Our target was a DUF1292 domain-containing protein from Halothiobacillus. The site lay mostly across its beta strands, where hydrophobic side chains mixed with charged ones, and took in a little helix and loop.

The target's sequence was: MTMASKILSIMPADDWYALISDEDEGIGYEPLTCFALVQTEEEGVLSTEVRPMVWADTAVMFADEIEGFMDLERIEEIGDDDDFDLDEEEQ

We started from this 116-residue nanobody: QLQLVESGGGLVQAGGSMRLSCAASGSIINSAFGWHRQAPGKQRELVAAILDGFTFYDDSVKGRFTISRDNTKNTVYLQMNSLKVEDTAVYYCARLGLYKGGPNYWGQGTQVTVSS

Modelled complex:
């Protein structure tokens, strides 16, 4: 095998989403299950990368291998008090 | 373009301590960082990584090294304690992409030399 990969660690990915485009429905947001720290060895050379994972159909898979994958976004849920923030209008 | 500058390396005796800093030219929020090292004749290896509040350590440094960050200073740190001669290497800070093919950014490296 000229390339081997293994997961060194799994990290929580709360509030992270994969942005996946679909020709019929536009851009979907799929919540990540986790991030994986992945080590890859190719012809004796080690490299390490972080990869996003999602639940798709019946398996957990790398989001960046899904057709239509575009990017990641963190959407943090902040309290629902909508008048707390500083006024963004001119002062 | 994101730039990373390591500092804090130098010469230290075995058993000593040293703190490396990695200053980023932009926000480090929602980013993954790694400290890597390369000793002479060896390939570069991951030493520690941090994403959000979660950390990873290679077994060779667990209990001795601590990775951390200060988001307000856009800086990532590596605290190295109980240093050994085999920790001698050039240490690199990297901003790791969060998906396959995403751009990685590397600093220039800082030399750490541990003498007996």
């Amino acid at each position: 095998m000229t390339m081997a990969s293994k997961i060194l660690s799994i990290m929580p990915a709360d509030d992270w989403y994969a942005l996946i485009s679909d020709e019929d429905e536009g851009i979907g947001y799929e919540p990540l299950t986790c991030f994986a720290l992945v080590q890859t060895e190719e012809e004796g050379v080690l490299s390490t990368e972080v990869r996003p994972m999602v639940w798709a159909d019946t398996a957990v898979m790398f989001a960046d291998e899904i057709e239509g994958f575009m990017d990641l976004e963190r959407i943090e849920e902040i309290g629902d008090d909508d008048d707390f923030d500083l006024d963004e209008e001119e002062q | 373009q994101l730039q990373l500058v390591e500092s804090g390396g130098g010469l230290v005796q075995a058993g000593g301590s040293m703190r490396l800093s990695c200053a980023a030219s932009g926000s480090i929020i929602n980013s993954a960082f790694g400290w890597h090292r390369q000793a002479p004749g060896k390939q570069r290896e991951l030493v520690a990584a941090i994403l959000d509040g979660f950390t990873f350590y290679d077994d060779s440094v667990k209990g001795r090294f601590t990775i951390s960050r200060d988001n307000t200073k856009n800086t990532v740190y590596l605290q190295m304690n109980s240093l050994k001669v085999e920790d001698t290497a050039v240490y690199y800070c990297a901003r790791l992409g969060l998906y396959k093919g995403g751009p990685n950014y590397w600093g220039q490296g800082t030399q750490v030399t541990v003498s007996s």

All the structures and binding effects here were predicted by computation, and none was measured. Numbering ran sequentially along each chain, with no antibody scheme. Every swap was in the nanobody, and each mutant was made from and compared with the best design so far, which I'll call the parent.

We began with L to V at position 98, in CDR3. Judged against the parent, it conferred greatly diminished predicted binding. The leucine had rested against the target's W16, F35 and V50. Valine was perhaps too short to reach them, but the mutant could not be placed reliably.

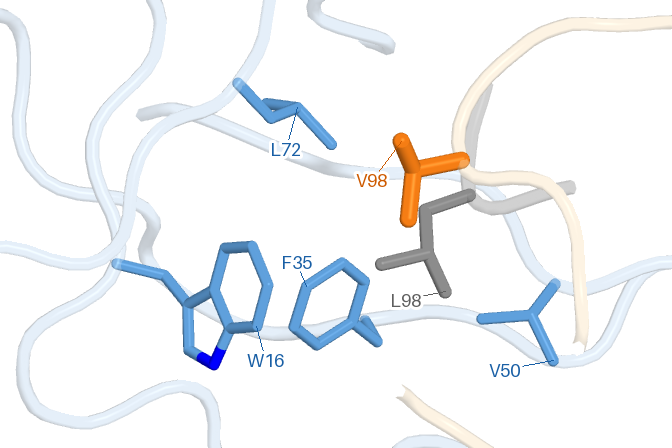
L to V at position 98, with the old side chain gray, the new one orange, and target residues W16, F35, V50 and L72 blue. Throughout, dashed lines are the polar contacts of just the one model drawn; the text counts only contacts that most of the models share.

For the mutant with L to A at position 98, the computed strength of binding shrank sharply. Again no trustworthy pose emerged, though a lone methyl group would have covered little of that hydrophobic patch.

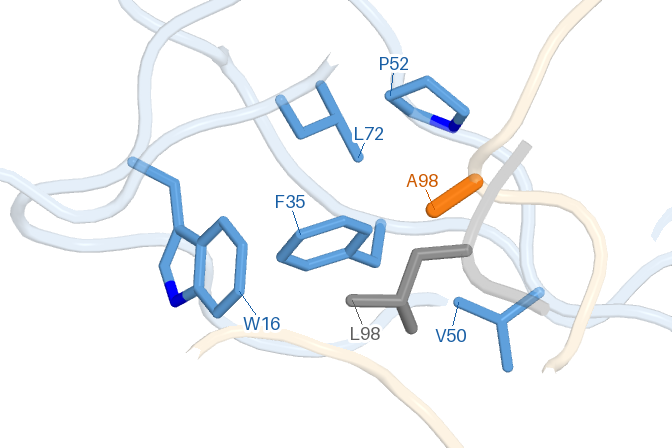
L to A at position 98, with target W16, F35 and V50.

Following F to I at position 54, in CDR2, the nanobody was expected to bind far less tightly. The ring had lain against the target's P12, and aromatic faces suit proline. Where isoleucine would sit was uncertain.

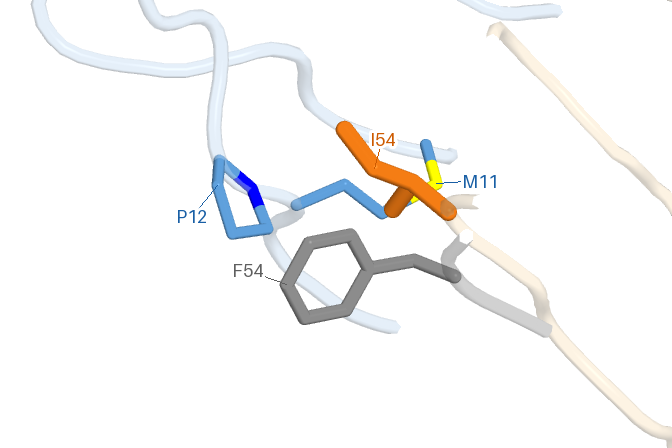
F to I at position 54, with target M11 and P12.

Against the parent, G to S at position 53, in CDR2, conferred improved predicted binding. Neither residue touched the target steadily, but the neighboring F54 now also reached the target's I10 and M11, while the binder's N30 stopped packing against the target's R74. Serine, being less flexible, may have settled the loop. This mutant became the parent.

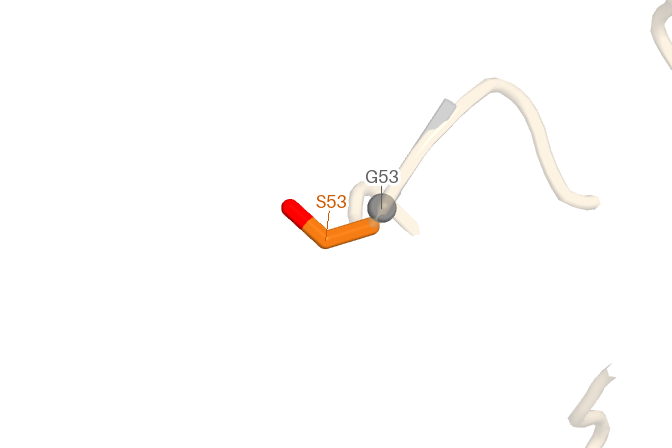
G to S at position 53, with no target residue near enough to draw.

With N to Q at position 104, in CDR3, modelled binding grew stronger. Asparagine had only grazed the target's T48, whereas glutamine hydrogen-bonded to its backbone, presumably thanks to its extra length. The binder's L98 lost touch with the target's F35. We carried Q104 forward alongside S53.

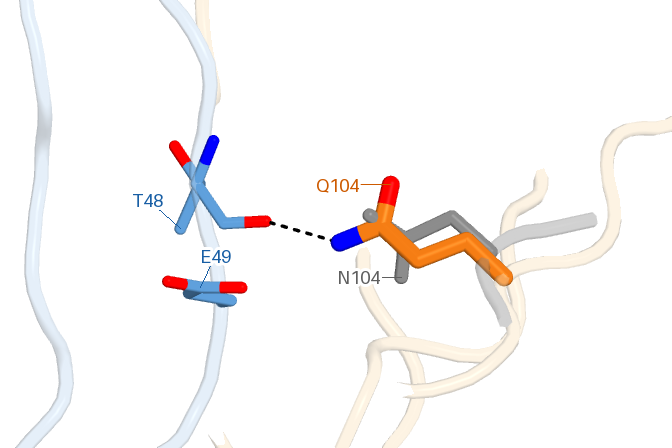
N to Q at position 104, with target T48 and E49.

After L to V at position 98, repeated on this parent, the nanobody was predicted to hold on far more weakly. Leucine had still been contacting the target's W16 and V50, and valine again gave no dependable pose.

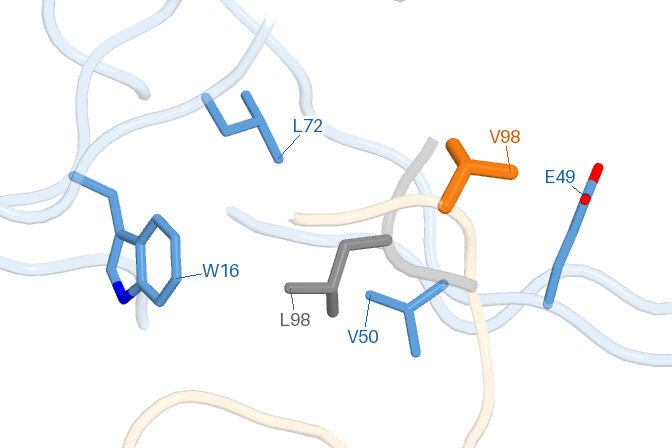
L to V at position 98, laid onto the earlier design's pose, with target W16, V50 and L72.

Next, A to N at position 32, in CDR1, conferred much poorer computed binding. Alanine had just brushed the target's V50. Asparagine pressed against it, while the binder's L96 lost its packing there and G97 lost its backbone hydrogen bond to the same residue. The larger, polar side chain probably crowded CDR3 away from the strand.

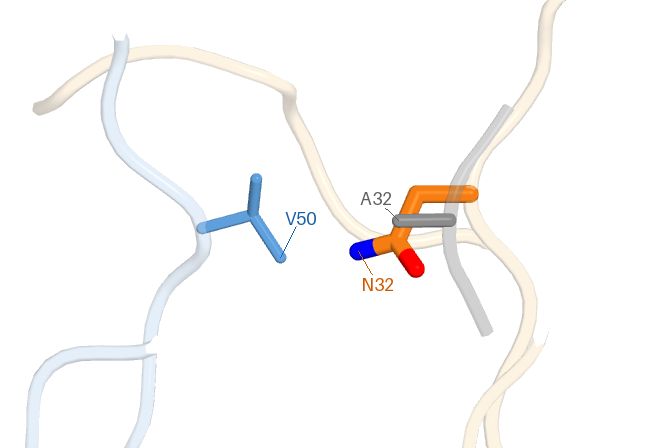
A to N at position 32, with target V50.

For the mutant combining G to M at position 97 and Y to V at position 99, both in CDR3, predicted binding strength fell. Both positions kept their backbone hydrogen bonds to the target's V50, and methionine added contact with its E49. Valine retained the target's P52, F69 and L72 but missed D64, against which the binder's K100 also stopped packing. Neither swap was tried alone, so neither could be singled out.

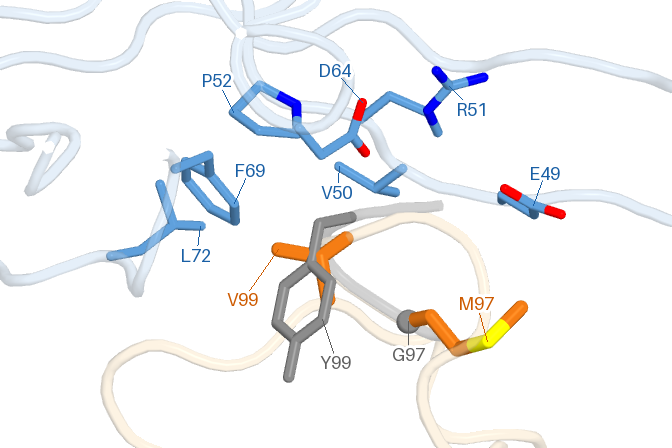
G to M at position 97 and Y to V at position 99, with target E49, V50, P52 and D64.

Following N to D at position 30, in CDR1, the nanobody was expected to bind about as tightly as the parent. A hydrogen bond to the target's R74 became a salt bridge, and contact with its W16 remained. The cost of stripping water from a charge may have offset the attraction. We kept N30.

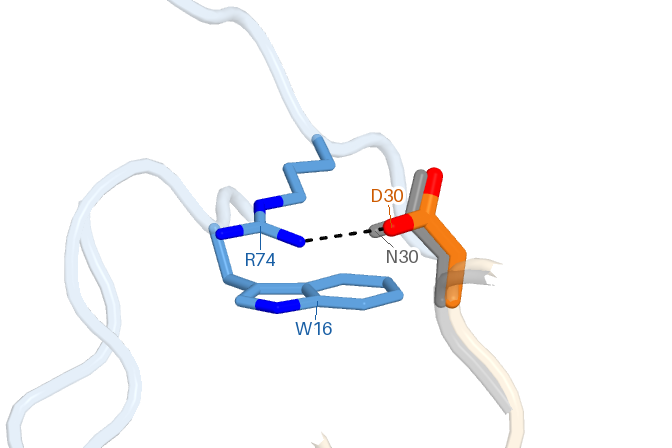
N to D at position 30, with target W16 and R74.

Compared with the parent, K to R at position 100, in CDR3, conferred essentially no change in predicted binding. Arginine kept the contacts with the target's D64 and added a salt bridge to its E65, but still put a positive charge beside the target's R51. Lysine stayed.

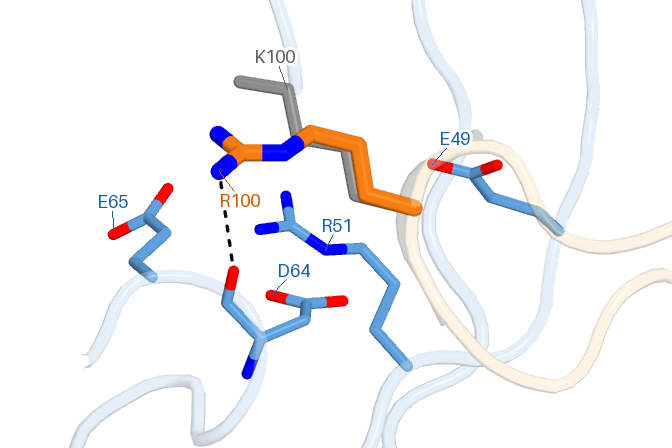
K to R at position 100, with target R51, D64 and E65.

For A to N at position 49, in CDR2, the modelled strength of binding shrank. Both residues lay against the target's L37, so the contacts did not explain the loss. An amide may simply have been a poor neighbor for leucine.

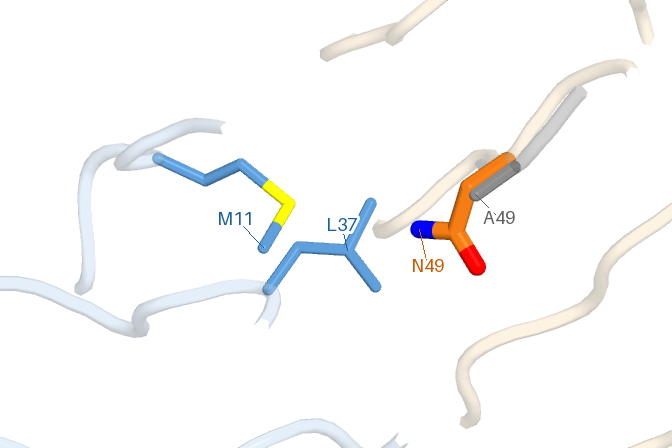
A to N at position 49, with target M11 and L37.

After Q to K at position 104, the nanobody was predicted to bind about as well as before. It exchanged the hydrogen bond to the target's T48 backbone for a salt bridge with neighboring E49, apparently an even trade. The parent kept glutamine.

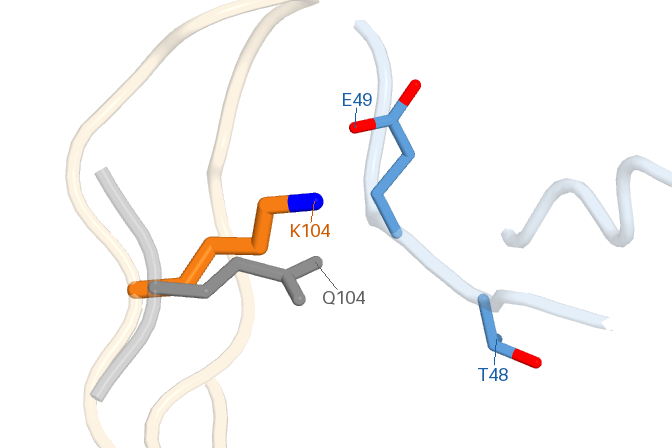
Q to K at position 104, with target T48 and E49.

Judged against the parent, L to R at position 98 conferred far weaker computed binding. Arginine met the target's L72 in place of W16 and V50, and the binder's framework Q43 lost its hydrogen bond to the target's L46 backbone. Taken with valine and alanine, this suggested that both leucine's size and its hydrophobicity mattered.

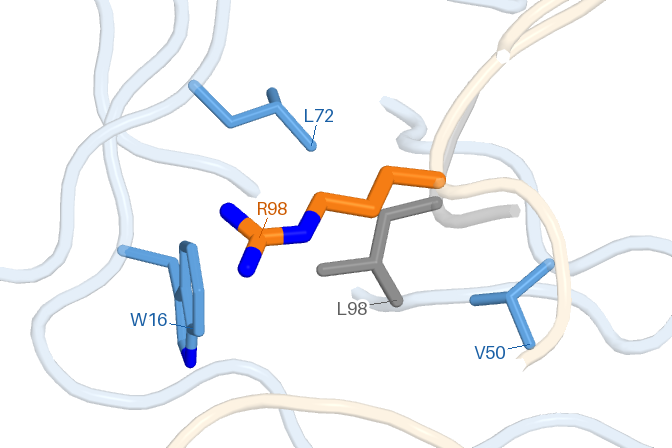
L to R at position 98, with target W16, V50 and L72.

For the mutant pairing T to A at position 55, in CDR2, with P to E at position 103, in CDR3, predicted binding strength grew. Neither position made lasting contact with the target, before or after. The binder's L98 regained the target's F35, but that had also happened in several losing mutants, so the contacts left the gain unexplained. Both swaps passed into the new parent, their contributions unresolved.

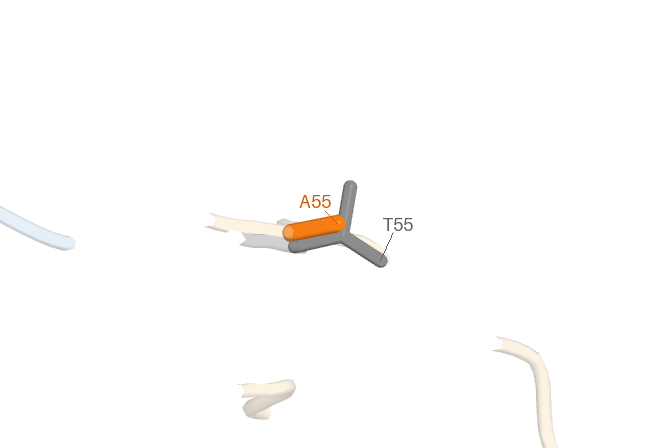
T to A at position 55, with no target residue near enough to draw.

Following F to L at position 54, the nanobody was expected to bind much less tightly. Leucine kept the target's M11 and P12 but lost I10. Since isoleucine had also fared badly, the position seemed to need a broad, flat ring.

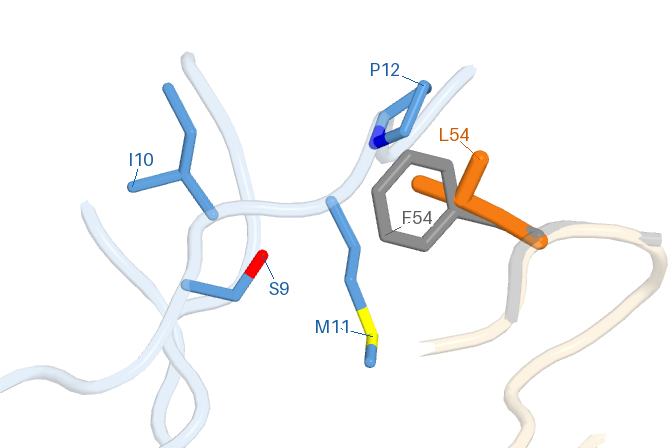
F to L at position 54, with target I10, M11 and P12.

Relative to the parent, N to K at position 30 conferred diminished modelled binding. Lysine lay against the target's W16 and R74 but gave up the hydrogen bond to R74. Asparagine and aspartate could both accept such a bond, whereas lysine offered a like charge, which probably hurt.

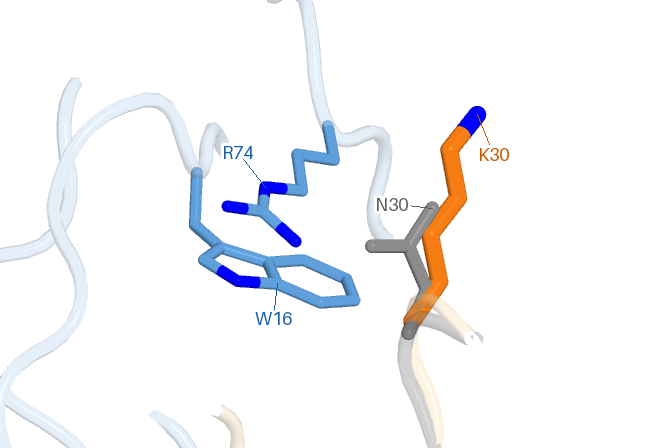
N to K at position 30, with target W16 and R74.

With Y to T at position 99, the computed strength of binding persisted. Threonine kept the backbone hydrogen bond to the target's V50 and the contacts with its P52, F69 and L72. It lost the target's D64, while the binder's K100 gained a salt bridge to the target's E65. The ring thus looked dispensable, although the parent retained it.

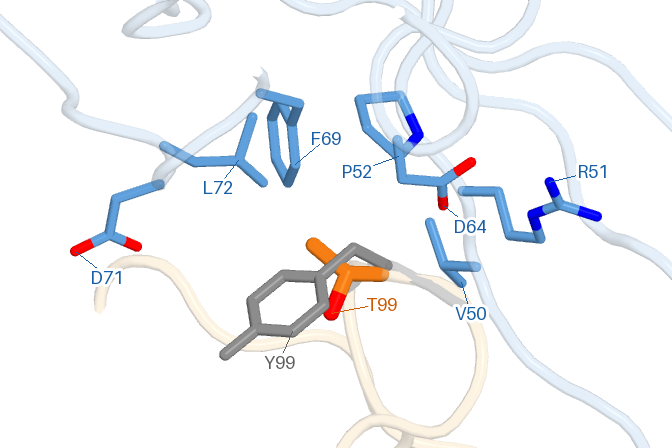
Y to T at position 99, with target V50, P52, D64, F69 and L72.

After K to R at position 100 together with G to A at position 102, the nanobody was predicted to bind about as tightly as the parent. Arginine again paired with the target's E65, position 102 still made no steady contact, and the backbone of the binder's G101 lost its hydrogen bond to the target's E49. Gain and loss may have cancelled, and neither swap was kept.

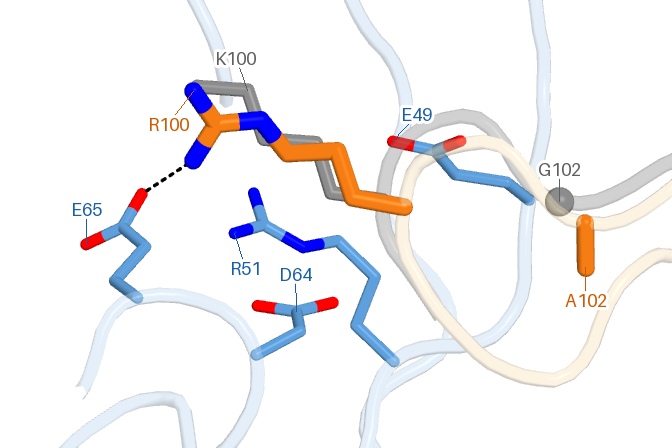
K to R at position 100 and G to A at position 102, with target E49, R51, D64 and E65.

Against the parent, F to S at position 56, in CDR2, conferred weaker predicted binding. The ring had covered the target's L8, S9 and L37. Serine made a hydrogen bond to S9, which apparently did not repay the lost packing.

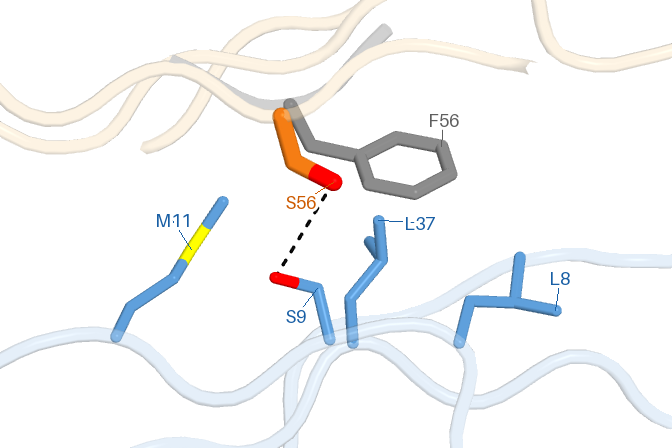
F to S at position 56, with target L8, S9 and L37.

So the best design overall carried S53, A55, E103 and Q104, and was predicted to bind far better than the start.

Its sequence was: QLQLVESGGGLVQAGGSMRLSCAASGSIINSAFGWHRQAPGKQRELVAAILDSFAFYDDSVKGRFTISRDNTKNTVYLQMNSLKVEDTAVYYCARLGLYKGGEQYWGQGTQVTVSS

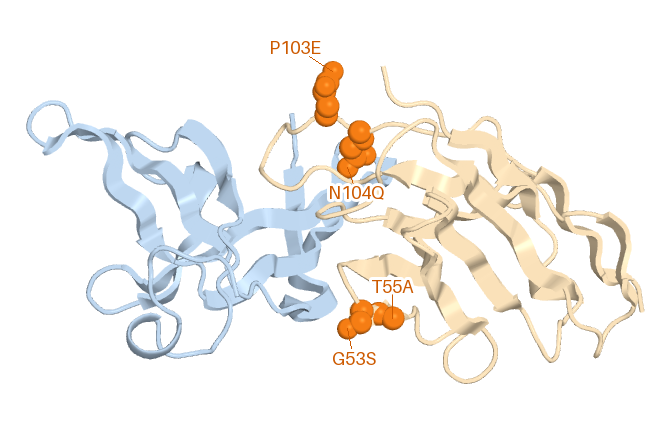
The whole final complex, with the target pale blue, the binder pale orange, and side chains that differ from the start as orange spheres.

What, then, did this target want? Above all, the predictions favored well-fitted hydrophobic side chains: leucine at 98 against the target's W16, F35 and V50, phenylalanine at 54 over its I10, M11 and P12, and phenylalanine at 56 by its L8 and L37. They also favored CDR3 pairing with the target's V50 backbone through positions 97 and 99, with a small residue at 32 leaving it room.

Among polar contacts, they favored a hydrogen-bond acceptor at 30 for the target's R74, and a long side chain at 104 to reach its T48 or E49. Serine at 53, and A55 with E103 as a pair, were preferred without steady target contacts of their own. Threonine at 99 and arginine at 100 were tolerated, but added salt bridges brought no clear gain. The things to avoid, by these predictions, were shrinking or charging position 98, removing the rings at 54 and 56, putting asparagine at 32 or 49, and placing a positive charge at 30.